# Reading a nanobody's interface with a bacterial lipoyl-binding domain

The starting design is a 122-residue nanobody (VHH) that sits against a bacterial lipoyl-binding domain-containing protein, using all three CDRs and part of its framework. Every structure and binding effect here is a model's prediction, and none is an experimental finding.

Target sequence: MPGVIVEVRVEPGQEVAKGDILLILEAMKMQNEIRAADAGVVSAVHVAAHDTVGGGDKLVEFAPAAAAEE

Starting nanobody: QVQLQESGGGLVQAGGSLRLSCAASGNTFGINTMGWYRQAPGKEREFVASILEDGDPYYADSVKGRFTISRDNAKNTVYLQMNSLKPEDTAVYYCAVLQGASDSGYYFEFYWGQGTQVTVSS

In silico complex, binder last:
Amino acid sequence: MPGVIVEVRVEPGQEVAKGDILLILEAMKMQNEIRAADAGVVSAVHVAAHDTVGGGDKLVEFAPAAAAEE
Amino acid sequence: QVQLQESGGGLVQAGGSLRLSCAASGNTFGINTMGWYRQAPGKEREFVASILEDGDPYYADSVKGRFTISRDNAKNTVYLQMNSLKPEDTAVYYCAVLQGASDSGYYFEFYWGQGTQVTVSS
Repeated sequence: MPGVIVEVRVEPGQEVAKGDILLILEAMKMQNEIRAADAGVVSAVHVAAHDTVGGGDKLVEFAPAAAAEE
Repeated sequence: QVQLQESGGGLVQAGGSLRLSCAASGNTFGINTMGWYRQAPGKEREFVASILEDGDPYYADSVKGRFTISRDNAKNTVYLQMNSLKPEDTAVYYCAVLQGASDSGYYFEFYWGQGTQVTVSS
């Protein structure tokens, strides 16, 4: 089942806290807030607004927690 | 991983009612939308209803006014109350859950139940 990226709210290098919204995904007729499971530093963003994505596609990558930038 | 357990399907006369339940268990962080799809023999799986974590529902036109979706977030369970059932509602009903979860990167997954048969006889 595909989804559509509505908005991306993070950039590479950005620090996030647990629960911060990373992006908004339209799927199942709803706009879904995809949130950080843990605090971390974004290492890559693979998507942009209006992209069509499938389940399992990598959207945002995080640096390992122990290697978070200072 | 999320596991989905559906219940409540069966055989019912036209005009009758059924209530479906689907409980999510396992790693439930990041579960967003929960919902129901259905598939009749020889047809594509079609959307029935969905509900956001805040309880905001959305319905397919074919079921508005007859079906009510609800959820209990403490139990990670979604329900579908089906009233005024018609033979056209006969299908396998599938629970679906969208989760934005991470293992080593952030992605989303859809999880599907095994399906529960609903048969409406005239």

Numbering runs sequentially along each chain, with no antibody scheme. In CDR3, Tyr106 lies against target Leu22, Ala36, Ala37, Val60 and Phe62, and its backbone hydrogen-bonds with target Leu59 and Val60. Phe108 covers target Leu25, Val53, Gly54 and Gly55. The nanobody's Thr33, Phe47, Ser50, Leu52 and Tyr58 gather around the target's Met28–Lys29–Met30 stretch, while its Tyr37, Phe110 and Trp112 meet target Met1.

Each mutant is built on the working design, meaning the best so far, and compared with it.

## 1. L98Y

With L98Y applied, predicted binding to the target is maintained, and the working design stays as it is. Leu98 in CDR3 rests on target Asn32. Tyrosine keeps that contact and also reaches target Leu25 and Ile34. There seems to be room for a ring here, though the added contact brings no clear benefit.

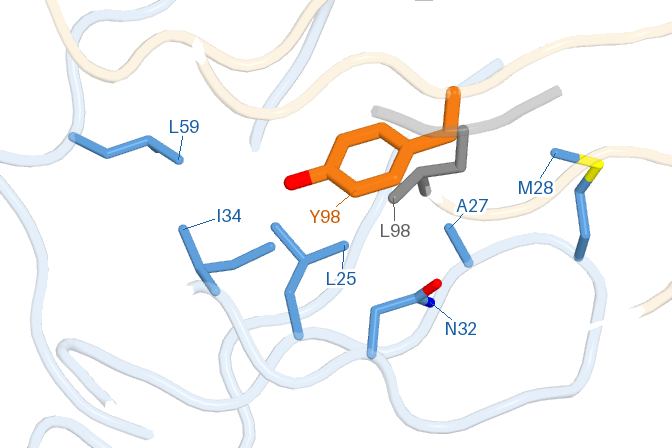
L98Y near target Leu25, Asn32 and Ile34, with the old side chain gray, the new one orange and target residues blue. Throughout, dashed lines are the polar contacts of just the one model drawn; the text counts only contacts that most of the models share.

## 2. T33W and I51Y

When T33W and I51Y are introduced, the modelled complex is far weaker, so neither is kept. Thr33 in CDR1 normally nestles against target Met28 and Met30 and hydrogen-bonds to target Asn32, while Ile51 in CDR2 only grazes target Met30. The mutant cannot be placed reliably. Tryptophan may be too large for the threonine's spot, but the tyrosine could also contribute.

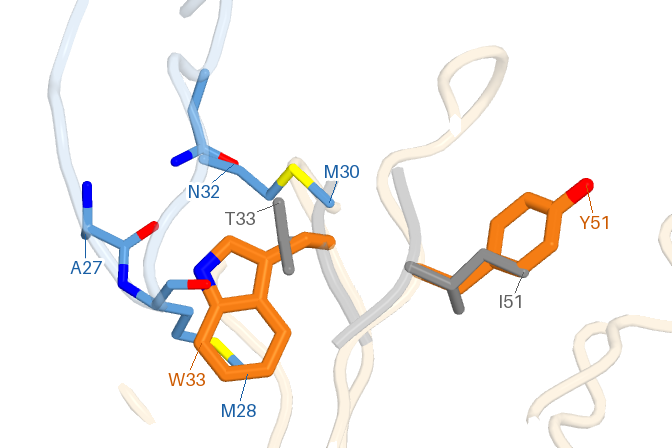
T33W and I51Y laid onto the earlier design's pose, with target Met28, Met30 and Asn32.

## 3. P57N and S104D

Per the model, binding after P57N and S104D moves neither up nor down, and the pair is set aside. CDR2 position 57 skims target Met30 with either residue. In CDR3, Ser104 brushes target Lys58 and Phe62, whereas aspartate brushes target Glu61 and Phe62. The new negative charge finds no salt bridge with the lysine.

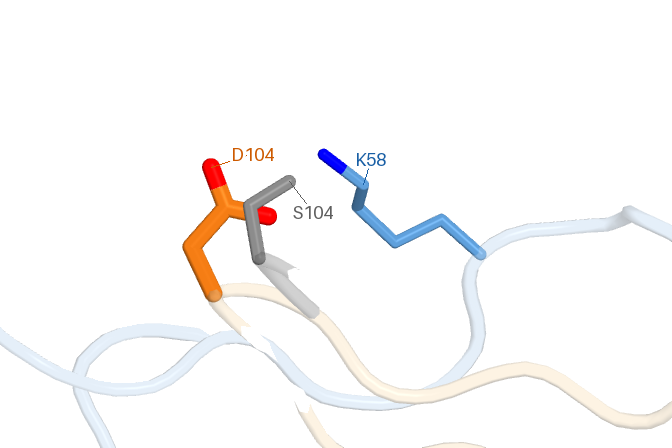
S104D shown with target Lys58.

## 4. M34L and I51R

Engineered into the working design, M34L and I51R preserve predicted binding and are not carried forward. Before and after, CDR1 position 34 has only marginal contact with target Met28, as does position 51 with target Met30. That probably explains why even a long, charged arginine is tolerated.

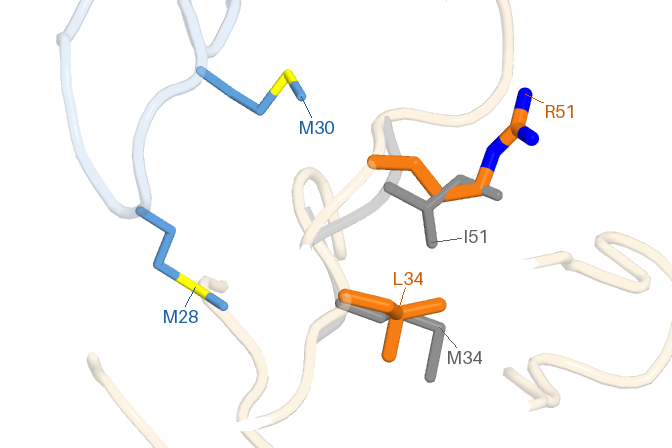
M34L and I51R with target Met28 and Met30.

## 5. S50L and F108M

With S50L and F108M applied, binding is expected to be greatly reduced, and both are dropped. Ser50 in CDR2 hydrogen-bonds to the backbone of target Met28, which a leucine side chain cannot do. Phe108 spreads a flat ring over target Leu25, Val53, Gly54 and Gly55, a shape that flexible methionine may mimic poorly. No dependable pose emerges, and either mutation could be responsible.

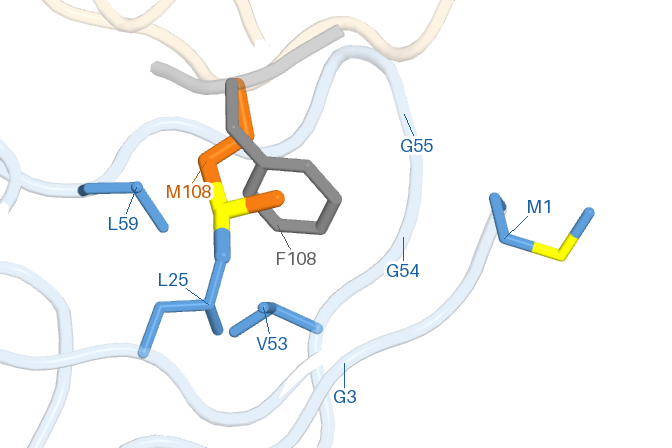
F108M with target Leu25, Val53, Gly54 and Gly55.

## 6. D56G and Y58M

When D56G and Y58M are introduced in CDR2, the predicted complex is essentially no different, so the working design stands. Position 56 stays on the fringe of target Met30. Tyr58 lies against target Lys29 and Met30, and methionine retains only the latter. The ring's contact with the lysine appears dispensable in this pairing.

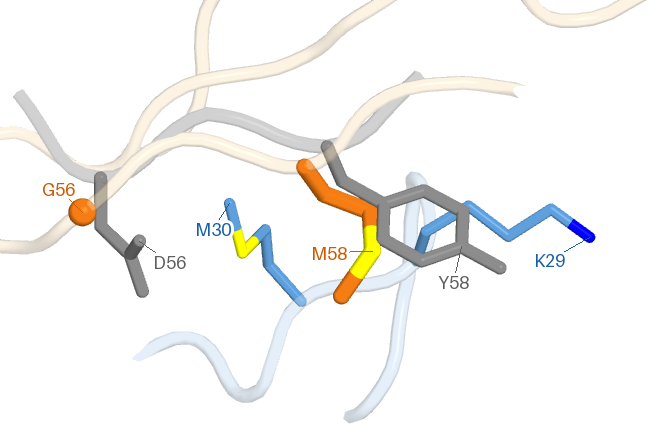
Y58M and D56G beside target Lys29 and Met30.

## 7. L98T

Per the model, binding after L98T moves downward, and Leu98 stays. Threonine gives up the leucine's contact with target Asn32 and touches target Met28 instead. The nanobody's Tyr106 picks up target Arg35, and its Tyr107 leaves target Gly56. Since tyrosine is tolerated at position 98, a reasonable inference is that the side chain needs enough length to reach target Asn32.

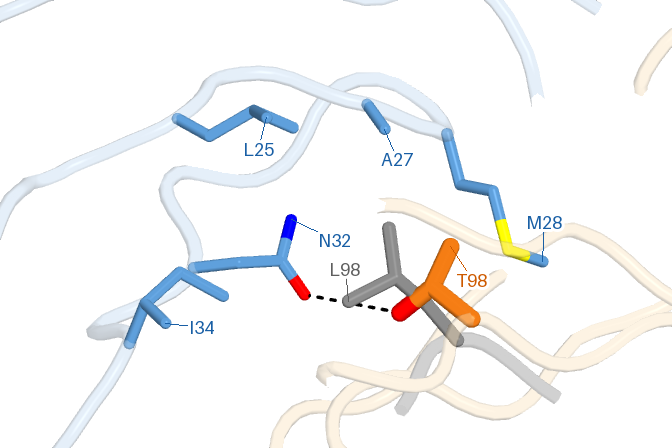
L98T with target Ala27, Met28 and Asn32.

## 8. G35Y and F110A

Engineered into the working design, G35Y and F110A leave predicted binding about level, and neither is adopted. Alanine in CDR3 surrenders nearly all of Phe110's packing on target Met1, Ala27 and Met28. In CDR1, Gly35 hardly reaches target Met28, but tyrosine hydrogen-bonds to the backbone of target Glu33.

The pose also shifts. Framework Tyr37 and Arg45 now meet target Met30, and the nanobody's Thr33 loses its side-chain bond to target Asn32. Gains may be offsetting losses, so this says little about either mutation alone.

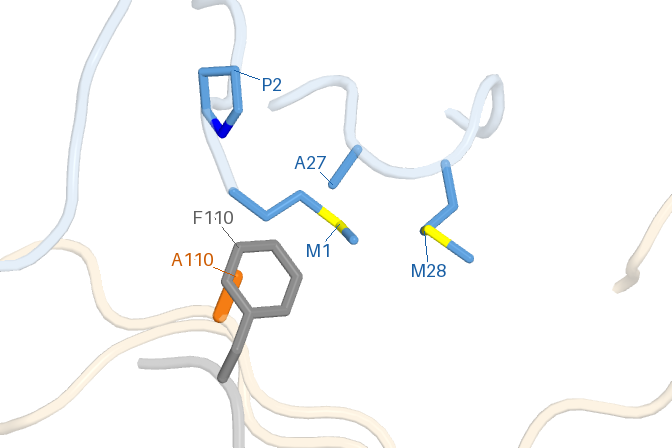
F110A with target Met1, Ala27 and Met28.

## 9. T33I and I51N

With T33I and I51N applied, predicted binding is reduced, and the pair is discarded. Isoleucine at 33 packs against target Ala27 and Met28 but loses the threonine's contact with target Met30 and its hydrogen bonding to target Asn32. Position 51 remains peripheral. The missing polar link is the likelier cause, although this mutant doesn't isolate it.

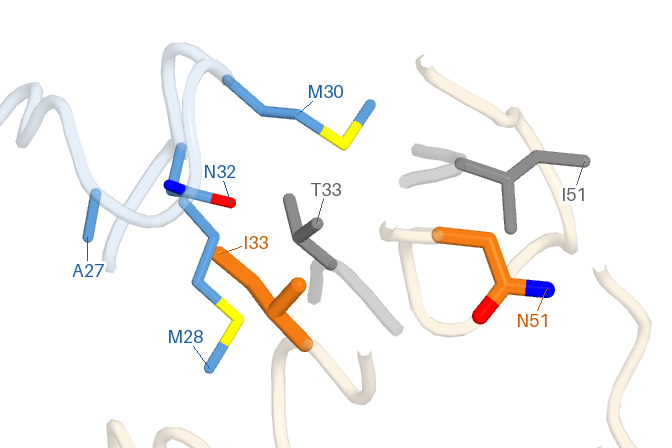
T33I and I51N with target Ala27, Met28, Met30 and Asn32.

## 10. I51M and F108R

When I51M and F108R are introduced, the computed complex is weaker, so the working design is unchanged. Met51, like isoleucine, just skims target Met30. Arg108 finds no stable contact where phenylalanine covered the patch around target Leu25 and Val53. The nanobody's Tyr106 also loses its backbone bonds to target Leu59 and Val60. A charged side chain probably suits this nonpolar patch badly and unsettles the surrounding CDR3.

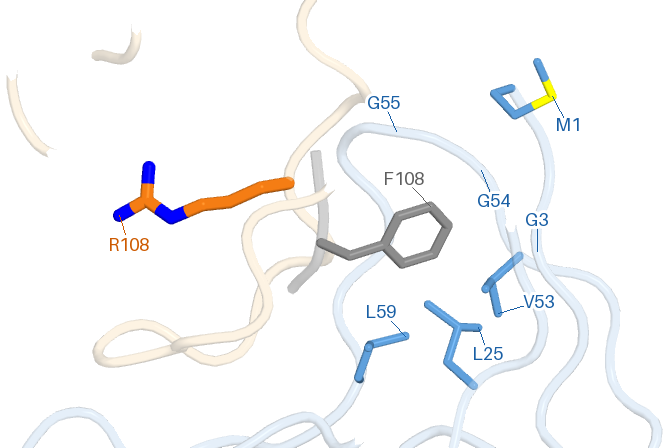
F108R with target Leu25, Val53, Gly54 and Gly55.

## 11. F29W and S50F

Per the model, binding after F29W and S50F moves sharply downward, and neither is retained. Phe29 in CDR1 ordinarily rests on target Ala36 and Ala37, and Ser50 bonds to the backbone of target Met28. The mutant has no trustworthy pose to inspect. As with S50L, a larger hydrophobe replaces the serine, which casts suspicion on position 50 without clearing the tryptophan.

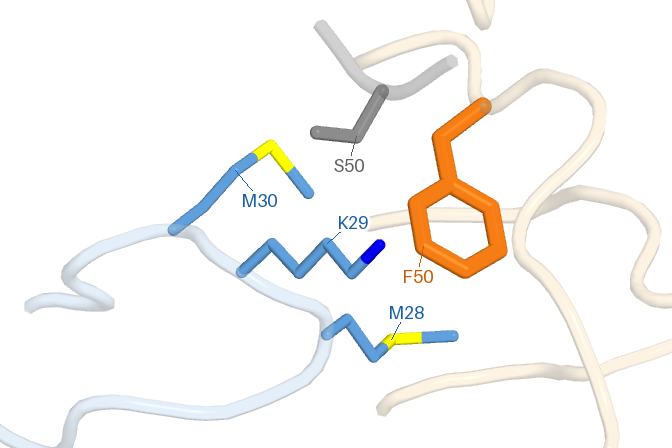
S50F with target Met28, Lys29 and Met30.

## 12. L52N and F110I

Engineered into the working design, L52N and F110I tighten predicted binding, and this mutant becomes the new working design. Asparagine in CDR2 packs against target Met30 just as leucine does. Ile110 keeps the phenylalanine's contacts with target Met1 and Met28 but lets go of target Ala27. The contacts don't explain the gain, and neither mutation can be credited alone.

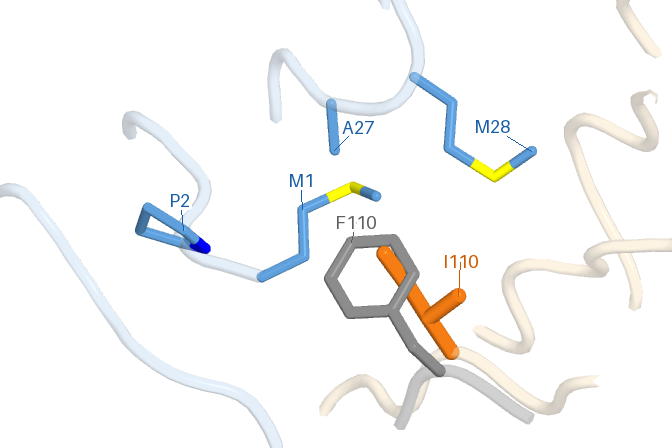
F110I with target Met1, Ala27 and Met28.

## 13. N52K

With N52K applied, binding is expected to be maintained, and Asn52 stays. Lysine still lies against target Met30 and adds a hydrogen bond to the backbone of target Gln31. Elsewhere, the nanobody's Asn32 slips off target Asn32, and its Tyr106 off target Ala37. An extra hydrogen bond need not be a net gain, perhaps because of such trades.

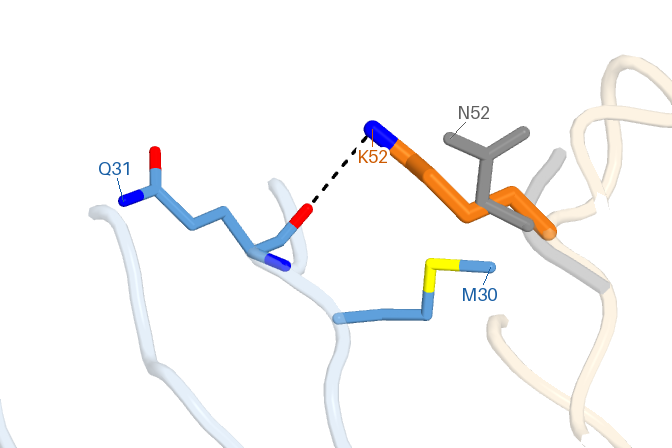
N52K with target Met30 and Gln31.

## 14. S50Y

When S50Y is introduced, the modelled complex is weaker, so Ser50 is kept. Tyrosine packs on target Met30 but forfeits the serine's bond to the backbone of target Met28. Framework Tyr37 takes over that bond and leaves target Met1, while the nanobody's Thr33 and Asn52 lose packing. All three larger residues tried at 50 appear in poorer mutants, and this one isolates the position, suggesting that a small hydrogen-bonding side chain fits best.

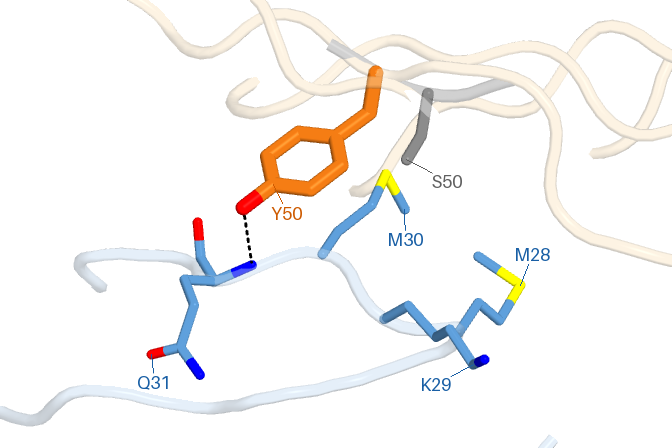
S50Y with target Met28, Lys29 and Met30.

## 15. G100I

Per the model, binding after G100I moves strongly upward, and the mutation joins the working design. Gly100 in CDR3 has no side chain and only brushes target Ile34 and Arg35. Isoleucine packs against target Ile34, and the nanobody's Tyr106 now does too, although Phe29 and Tyr106 give up packing on target Ala37. The likely benefit is covering an underused hydrophobic side chain on a target strand. Replacing glycine may also stiffen the loop.

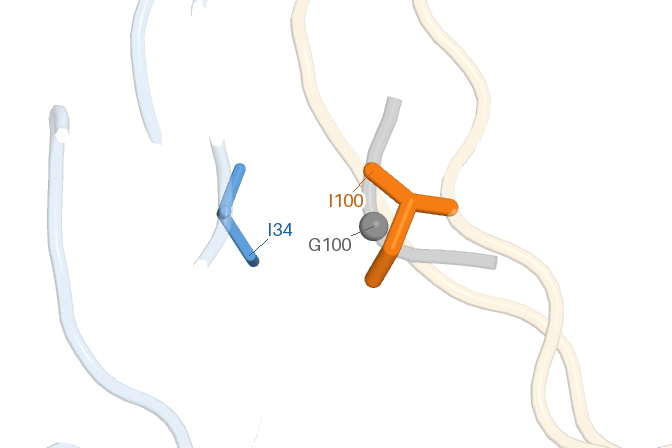
G100I with target Ile34.

## 16. N52D and Y107I

Engineered into the working design, N52D and Y107I loosen predicted binding greatly, and both are left behind. Asp52 still touches target Met30. In CDR3, Ile107 keeps the tyrosine's contact with target Gly56 and adds target Asp57 and Lys58. These contacts don't account for the drop. A negative charge beside the methionine could be costly, as could losing the ring at 107, but the two can't be separated.

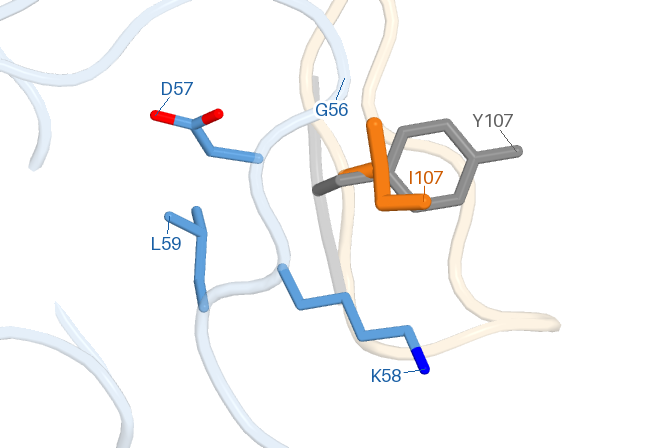
Y107I with target Gly56, Asp57 and Lys58.

## 17. T33V

With T33V applied, predicted binding is reduced, and Thr33 remains. Valine has nearly threonine's shape, with a methyl in place of the hydroxyl. It keeps the packing on target Met28 and Met30 but loses the hydrogen bond to target Asn32. This is good evidence that the hydroxyl matters, and it fits the mutants carrying isoleucine or tryptophan here.

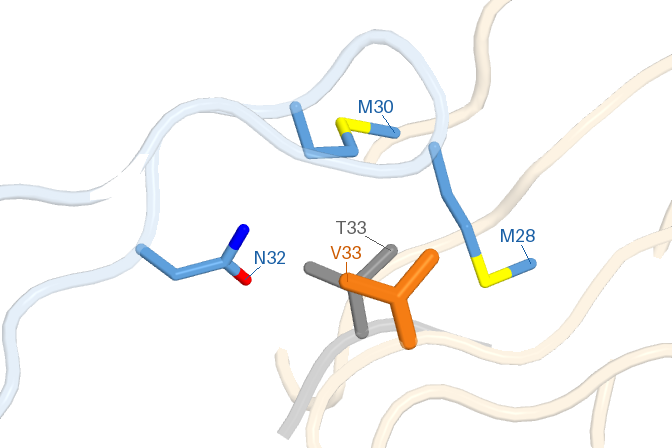
T33V with target Met28, Met30 and Asn32.

## 18. N32S and G105V

When N32S and G105V are introduced, the predicted complex is tighter, and both enter the working design. The nanobody's Asn32 in CDR1 by now only grazes target Asn32 and Glu33, whereas serine hydrogen-bonds to target Asn32. In CDR3, Gly105 scarcely reaches target Val60 and Glu61, while valine packs against target Lys58 and Glu61, presumably on their aliphatic stems. Neighboring Ser104 gains a backbone bond with target Phe62. Either mutation, or both, could supply the improvement.

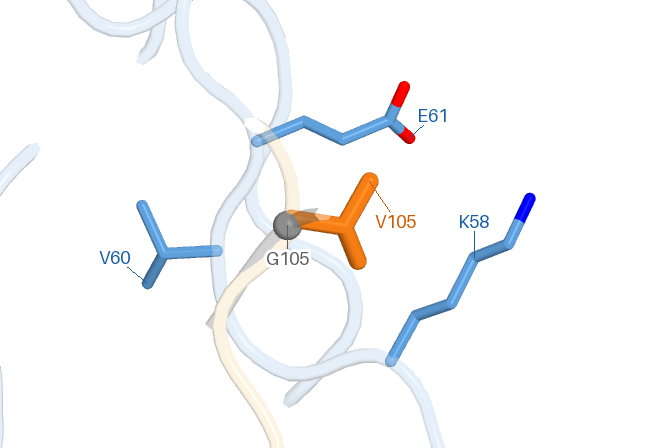
G105V with target Lys58, Val60 and Glu61.

## The best design and what this target wants

The best design overall carries N32S, L52N, G100I, G105V and F110I. It is predicted to bind far better than the starting nanobody, with a confidently modelled interface.

Final nanobody: QVQLQESGGGLVQAGGSLRLSCAASGNTFGISTMGWYRQAPGKEREFVASINEDGDPYYADSVKGRFTISRDNAKNTVYLQMNSLKPEDTAVYYCAVLQIASDSVYYFEIYWGQGTQVTVSS

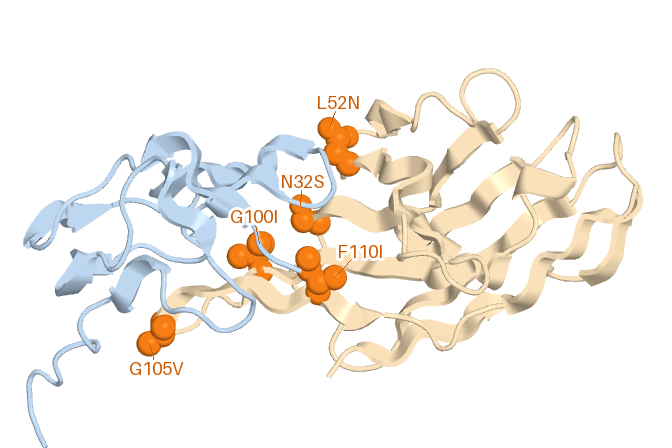
The whole final complex, with the target pale blue, the nanobody pale orange and side chains that differ from the start as orange spheres.

The predictions favor a CDR3 that pairs its backbone with target Gly56, Leu59, Val60 and Phe62 while covering nearby nonpolar surface. Tyr106 and Phe108 make the broadest contacts, though Tyr106 is never mutated and Phe108 only alongside another change. A hydrophobic side chain at 100, with isoleucine against target Ile34, gives the clearest gain. Position 98 does well with leucine or tyrosine, both long enough to reach target Asn32.

Around the target's Met28-to-Asn32 stretch, the model prefers small hydroxyl-bearing residues: Thr33 bonding to target Asn32, and Ser50 to the backbone of target Met28. Ser32 with Val105, and Asn52 with Ile110, are supported only as pairs. The nanobody's positions 34, 51, 56 and 57 lie at the margins and look tolerant in at least some combinations.

The predictions argue against bulk at 50, losing the hydroxyl at 33, shortening 98 to threonine, and combining Asp52 with Ile107. Charge at 108 also looks unfavorable. Extra contacts alone are a poor guide: the model favors covering exposed hydrophobic surface while leaving the well-placed hydrogen bonds intact.